Biochemist: A proline stands out in this site, on a loop just past a pair of acidic residues. The target is integration host factor from Actinomycetota, or possibly one domain of it, and the binder is a nanobody.

Target: MSTPSLTELRDDIARLCDDVSSGRVAIQAVFDAVDDESAPLCNNYVYVVKLIERLPNVGKVKARRILSDMSLTERSHLSDLTPEQRSLIIEQVTRS

Starting nanobody: EVQLVESGGGLVQAGESLRLSCAASGSTFDIYLMGWYRQPPGKQREGVAAIISSGSTNYAESVKGRFAISKANAKNTVYLQMNSLRPEDTAVYYCKVLSGGNIYWGQGTQVTVSS

Computed backbone of the complex, before any changes:
């Protein structure tokens, strides 16, 4: 249960990204789960670029620019981010 | 505002089972993470099990094979089936929900396992 197959992990990540891009799940909730020791593996291994690139006001180019400005890459996992980086990304992909 | 209602705790003997429920209401987003956390007497709160919107789960090592987390999406309700209970499972059990930009905690329900 706590160690999914590679296929299960890939499918879980895809569903997570769909939930975020559709607005059903707030991206802030996914980012907050990084600090939760009980969060399933898909939360730890999702690429930041895949979470944000499908957001309405972001897109593929802006997503990569946001990451590169912080010296991150499209292979950066959500769990690789510092709390400060997570806050900055949230600010850039949401509007107050 | 999300509100959490926990139920199902109580006093049982070692080897028996309990089922905890946590119902969430008032969320404008789909709930992302629902989980159970416990605080044993005199100790810090620790994670027990969690489930996210995709259905993916995770368990603390000490409860694997004995506890099962599940959810009923239509009811925004998470369940923790606790089998083969041991005295060391004695704790206040808290439901946690991540929805929107907020973290919500239940009031806690006592589980006491006597030998």
């Amino acid at each position: 249960m706590s160690t999914p197959s590679l296929t299960e992990l890939r499918d879980d990540i895809a569903r997570l990204c769909d939930d975020v891009s559709s607005g059903r799940v707030a991206i802030q909730a996914v980012f907050d789960a990084v600090d939760d020791e009980s969060a399933p593996l898909c939360n730890n291994y999702v690429y930041v670029v895949k979470l944000i690139e499908r957001l309405p006001n972001v897109g593929k180019v802006k997503a990569r620019r946001i990451l590169s400005d912080m010296s991150l890459t499209e292979r950066s996992h959500l769990s690789d981010l510092t709390p400060e980086q997570r806050s900055l990304i949230i600010e850039q992909v949401t509007r107050s | 505002e999300v509100q959490l209602v926990e139920s199902g705790g109580g006093l049982v003997q070692a080897g028996e089972s309990l089922r905890l429920s946590c119902a969430a209401s008032g969320s404008t987003f789909d709930i992302y993470l629902m989980g159970w956390y416990r605080q044993p007497p005199g100790k810090q709160r620790e994670g027990v099990a969690a489930i996210i919107s995709s259905g993916s789960t995770n368990y603390a090592e000490s409860v694997k094979g004995r506890f099962a987390i599940s959810k009923a999406n239509a009811k925004n309700t998470v369940y923790l089936q606790m089998n083969s209970l041991r005295p060391e499972d004695t704790a206040v059990y808290y439901c946690k929900v991540l929805s929107g930009g907020n973290i919500y905690w239940g009031q806690g329900t006592q589980v006491t396992v006597s030998s």

Numbering runs sequentially along each chain, with no antibody scheme. How do the two meet?

Structural biologist: All structures and outcomes here are computed rather than measured, and reflect a model's view of the interface. That proline, the target's P40, lies against the nanobody's CDR2. CDR1 and CDR3 cover a largely nonpolar patch around the target's A29 and A33, while the framework meets its D36 to S38. Each variant is compared with the baseline, the best design so far.

Biochemist: What happens with D30->R in CDR1 and G100->Q in CDR3?

Structural biologist: Predicted binding is much weaker. In the baseline, both residues make backbone hydrogen bonds, D30 to the target's R24 and G100 to its A29. The variant has no reliable pose. Arginine might repel R24, or glutamine might crowd the helix, but the two effects can't be separated.

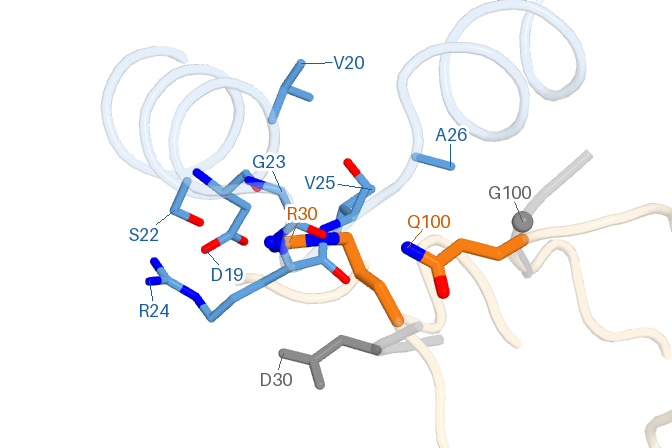
D30->R and G100->Q laid onto the baseline pose near target R24, V25 and A26, with old side chains gray, new ones orange and target residues blue. Each close-up shows one of several predicted models, with close polar atoms joined by dashes; only those that persist from model to model count as bonds in the text.

Biochemist: And N58->W, in CDR2?

Structural biologist: It is predicted to be very damaging. N58 hydrogen-bonds to the backbone of the target's S38 and rests against S38 and P40. With tryptophan the model cannot place the binder confidently, perhaps because a large ring cannot stand in for a compact amide so close to the loop.

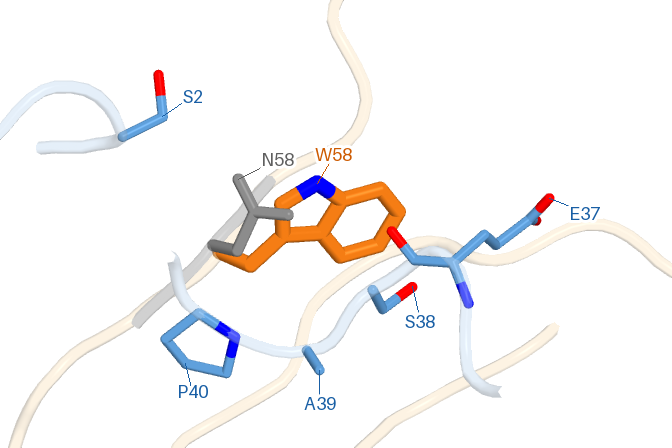
N58->W overlaid on the baseline pose, beside target S38, A39 and P40.

Biochemist: How about S54->G in CDR2 with N102->D in CDR3?

Structural biologist: The pair greatly weakens predicted binding. S54 leans on the target's R15, N102 has no consistent contact, and the variant's pose is uncertain. Glycine could loosen CDR2, while aspartate adds negative charge against an acidic target. Either could be responsible.

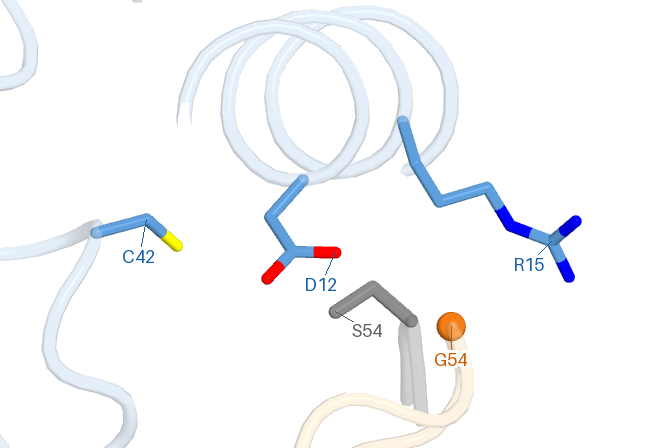
S54->G, with target D12, R15 and C42.

Biochemist: What does S99->D do in CDR3?

Structural biologist: Predicted binding is weaker. S99 only grazes the target's A29, yet aspartate leaves no dependable pose. Lost contacts hardly explain that, though repulsion from the target's D32 or a change in loop shape might.

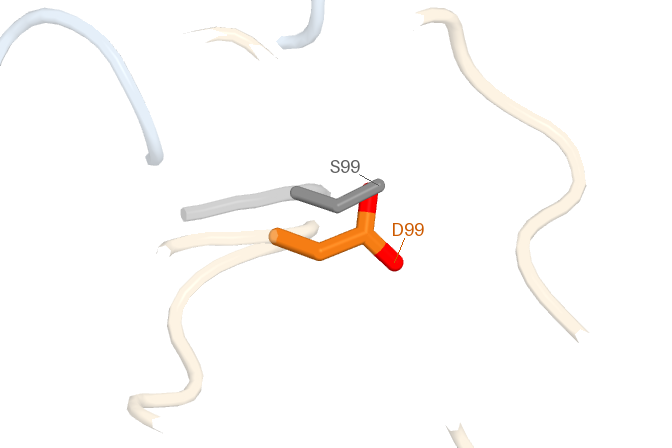
S99->D, with no target residue near enough to draw.

Biochemist: And S53->D in CDR2?

Structural biologist: That comes out as severely damaging in the prediction. S53 hydrogen-bonds to the target's D19, and the variant finds no convincing pose. The likely reason is that a hydroxyl can donate to a carboxylate, whereas a second carboxylate repels it.

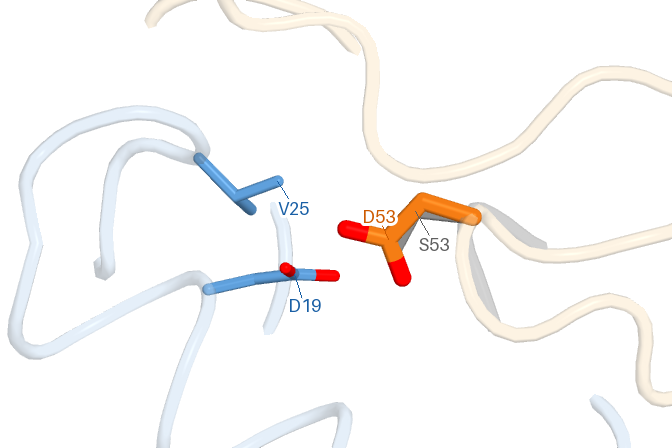
S53->D placed on the baseline pose, with target D19 and V25.

Biochemist: What about I52->F in CDR2 together with G100->I?

Structural biologist: Predicted binding falls sharply. I52 sits against the target's P40, and G100 has its backbone bond to the target's A29. No trustworthy pose remains. Both mutations add bulk at close contacts, so crowding is plausible at either.

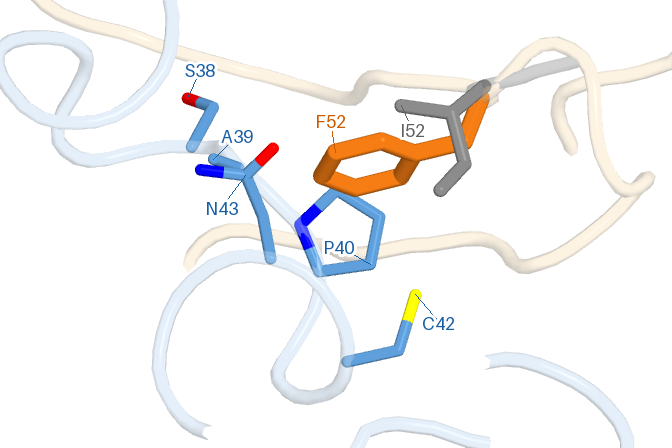
I52->F overlaid on the baseline pose, near target A39, P40 and C42.

Biochemist: Suppose S54->G is paired with G101->D in CDR3?

Structural biologist: This too is predicted to be highly damaging. S54 gives up its side chain by the target's R15, and G101, which skims the target's Q28 and D32, gains a negative charge. The pose becomes unreliable. Both variants carrying S54->G also add an aspartate to CDR3, so the glycine's own effect is unknown.

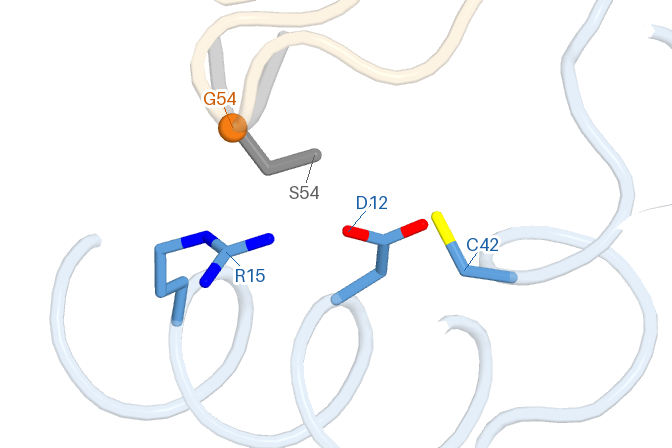
S54->G on the baseline pose, alongside target D12, R15 and C42.

Biochemist: What comes of Y32->F in CDR1?

Structural biologist: Far weaker predicted binding. Y32 nestles among the target's L16, V25, A29, V30, A33 and N43, and hydrogen-bonds to N43. Phenylalanine keeps the ring but yields no confident placement. Since only the hydroxyl is removed, that bond probably helps anchor the ring in its nonpolar pocket.

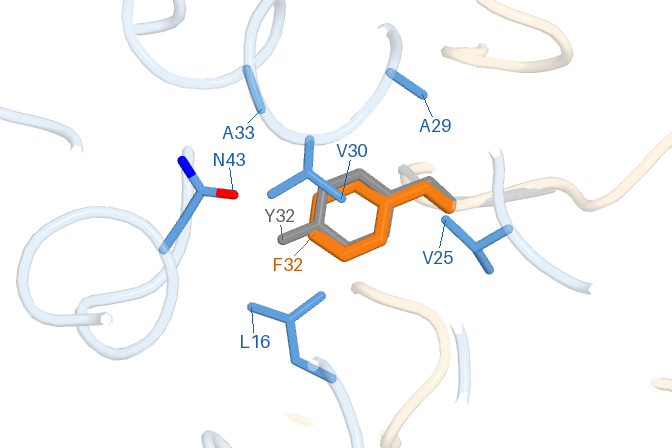
Y32->F laid onto the baseline pose, among target L16, V25, A29, V30, A33 and N43.

Biochemist: And Y59->D, at the end of CDR2?

Structural biologist: It is predicted to be advantageous, and becomes the baseline. Y59 lies against the target's M1, whereas D59 only brushes it. Less contact doesn't explain a gain, although a carboxylate might suit the positively charged amino terminus.

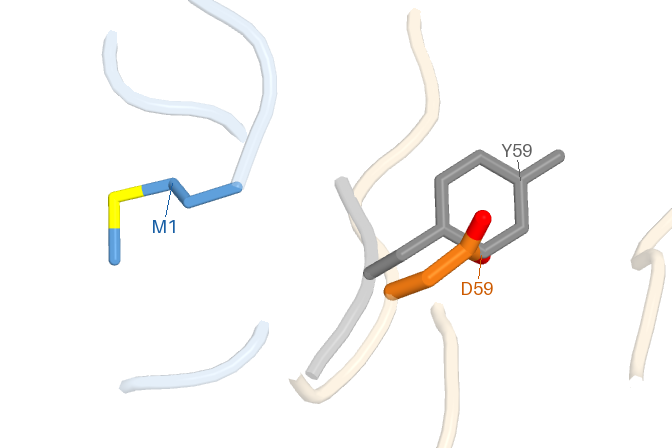
Y59->D, next to target M1.

Biochemist: On that baseline, how do L98->F and S99->D fare in CDR3?

Structural biologist: Predicted binding is far weaker. L98 rests on the target's D32 and A33, S99 now has no persistent contact, and the variant has no settled pose. S99->D was already unfavorable alone on the earlier baseline. The phenylalanine may add crowding, but it isn't tested separately.

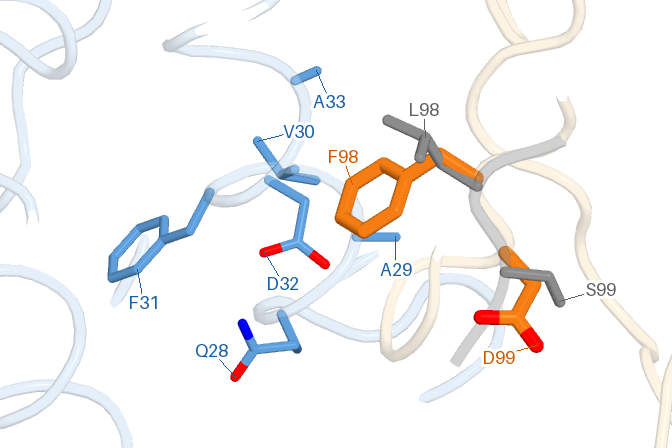
L98->F and S99->D overlaid on the baseline pose, by target A29, D32 and A33.

Biochemist: What of D30->Q with S56->I in CDR2?

Structural biologist: They are predicted to be tolerated, with essentially no change, so the baseline stays. D30 by now hardly reaches the target's R24, while Q30 makes a backbone bond to it and touches V25. S56 hydrogen-bonds to the target's D12 and contacts P40. I56 gives up the bond but lies against D12, P40 and C42. New contacts may offset the lost bond.

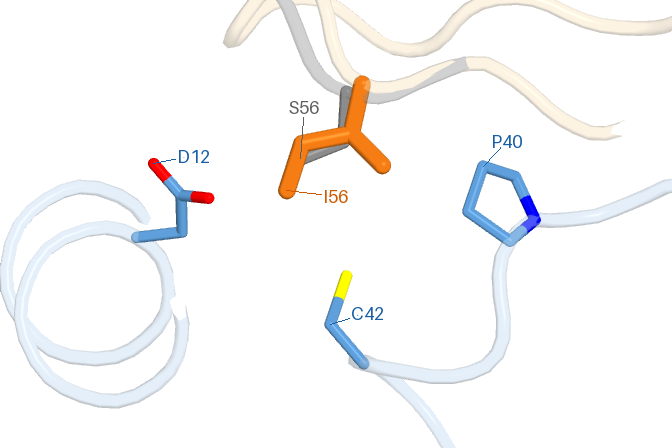
S56->I, with target D12, P40 and C42.

Biochemist: And L33->M in CDR1?

Structural biologist: Predicted binding is about the same, and the mutation isn't kept. L33 contacts the target's A39, and methionine reaches its A33 and D36 as well. A flexible nonpolar chain seems to fit, but touching more residues brings no clear benefit.

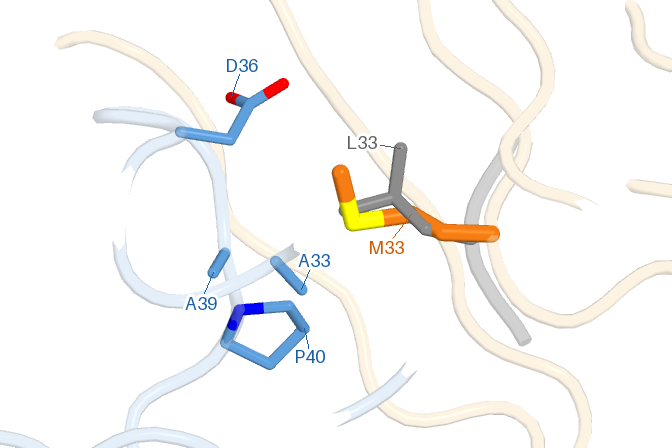
L33->M, near target A33, D36 and A39.

Biochemist: What does I52->A do?

Structural biologist: It is predicted to be very damaging. Isoleucine covers the target's P40, and with alanine the model loses confidence in the pose. This mutation stands alone, so it suggests that the proline ring needs a substantial nonpolar partner.

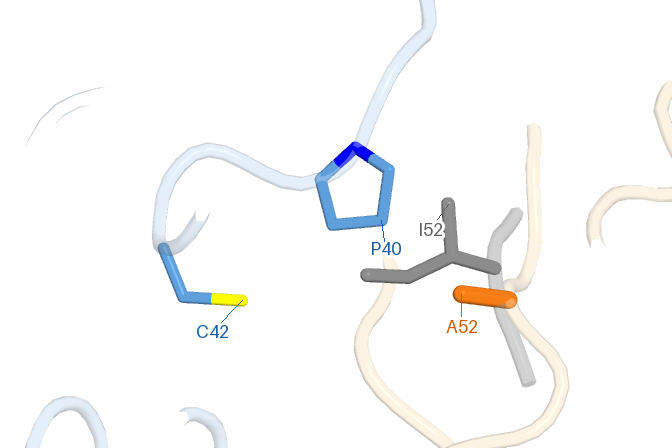
I52->A, with target P40 and C42.

Biochemist: How about L33->R?

Structural biologist: Predicted binding drops steeply. Leucine's contact with the target's A39 gives way to no credible pose. The target's D36 is close, but since methionine is tolerated, the position probably calls for a nonpolar chain and cannot accommodate a bulky charged group.

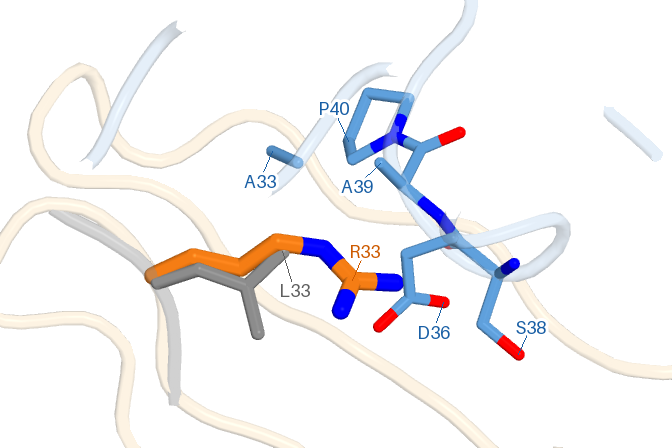
L33->R placed on the baseline pose, near target A33, D36 and A39.

Biochemist: And F29->H in CDR1?

Structural biologist: Predicted binding is stronger, so H29 joins D59 in the baseline. The phenylalanine, which began against the target's A26, now only skims its R24, and histidine does the same. Elsewhere the binder's N58 loses contact with the target's P40. These contacts don't account for the gain.

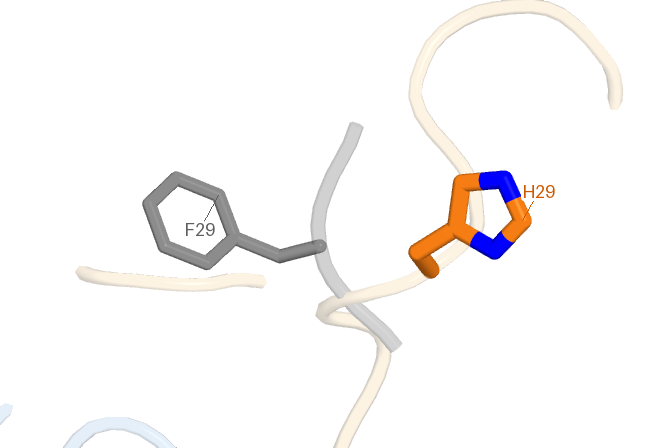
F29->H, with the old binder laid onto the new pose and no target residue close enough to draw.

Biochemist: What happens with I52->V and D59->L?

Structural biologist: Together they are predicted to be strongly damaging. I52 lies on the target's P40, D59 lightly touches its S2, and the variant cannot be positioned reliably. Valine trims the proline's partner and leucine removes a favored aspartate, so either or both may matter.

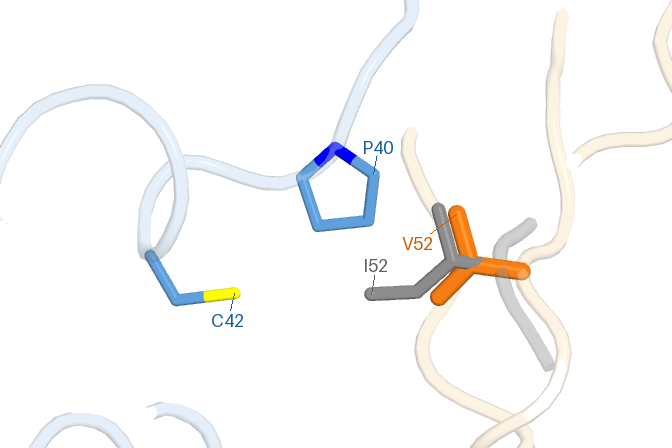
I52->V, beside target P40 and C42.

Biochemist: And A50->V with T57->A, both in CDR2?

Structural biologist: Much weaker binding is predicted. A50 sits against the target's S38, while T57 has only glancing contact with its M1, S2 and P40. No firm pose emerges. Valine might push the loop away, or losing threonine might unsettle CDR2.

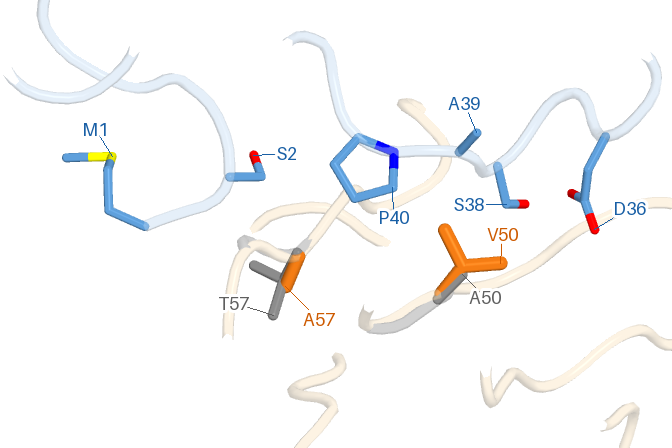
A50->V and T57->A overlaid on the baseline pose, with target M1, S2, S38 and P40.

Biochemist: What about T57->Y with G100->A?

Structural biologist: This pair is predicted to be highly advantageous, and is carried forward. Y57 just grazes the target's P40, without threonine's faint contacts to M1 and S2. G100 had come to merely skim the target's A26, Q28, A29 and D32, whereas A100 settles against Q28 and A29. The binder's L98 gains contact with A29 and its G101 gains a backbone hydrogen bond to D32, though its N58 loses both bond and packing with the target's S38. A methyl group may seat CDR3 more snugly on the helix, but neither mutation is isolated, so the credit belongs to the pair.

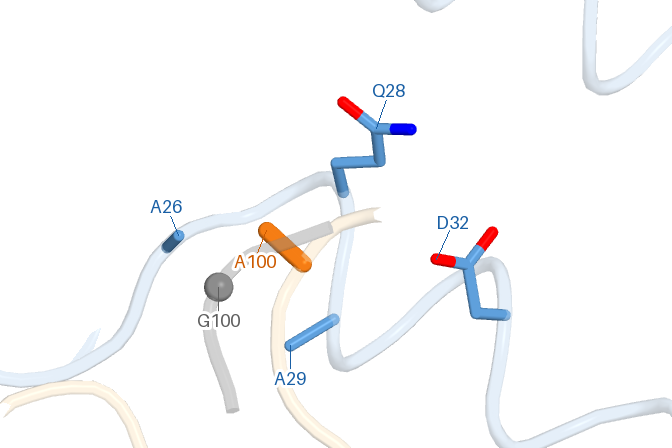
G100->A, with target A26, Q28, A29 and D32.

Biochemist: Which design is best overall?

Structural biologist: That one, carrying F29->H, T57->Y, Y59->D and G100->A. Its predicted binding is far stronger than the starting design's, and its modelled interface is confident.

Final nanobody: EVQLVESGGGLVQAGESLRLSCAASGSTHDIYLMGWYRQPPGKQREGVAAIISSGSYNDAESVKGRFAISKANAKNTVYLQMNSLRPEDTAVYYCKVLSAGNIYWGQGTQVTVSS

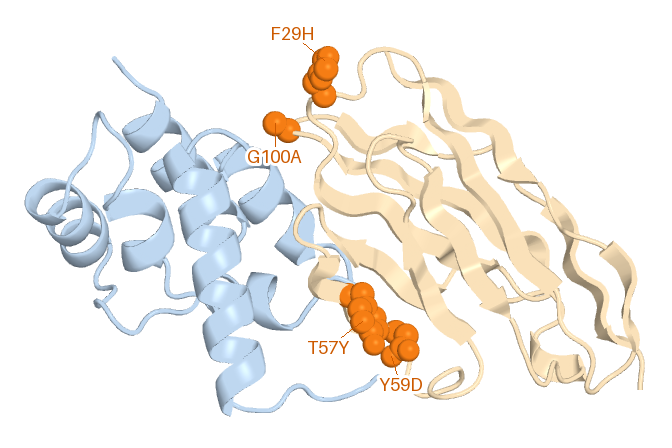
The whole final complex, with the target pale blue, the binder pale orange and the side chains that differ from the start as orange spheres.

Biochemist: So what does this target want from a binder?

Structural biologist: The predictions favor a tyrosine at binder position 32, its ring in the nonpolar pocket around the target's V25, A29 and A33, and its hydroxyl reaching N43. They favor isoleucine at 52 against the target's P40, and leucine or methionine at 33 over its A39.

Along the target's loop, the binder's Y37 and K96 hold D36 by a hydrogen bond and a salt bridge, and its G47 backbone bonds to E37, though none of these is varied. The binder's small A50 fits against the target's S38. In the final model, its N58 and D59 bond to the backbones of the target's A39 and M1, and its S56 to D12. In CDR3, L98, A100 and G101 lie along the helix from the target's Q28 to A33. The binder's H29 and Y57 come with predicted gains that their own contacts don't explain.

The predictions argue against removing the hydroxyl at binder position 32, shrinking 52 to alanine, or placing arginine at 33, tryptophan at 58, or aspartate at 53 or 99. Extra bulk at 50, 52 or 98, large side chains at 100 and other aspartates in CDR3 are also suspect, but that evidence comes only from paired mutations.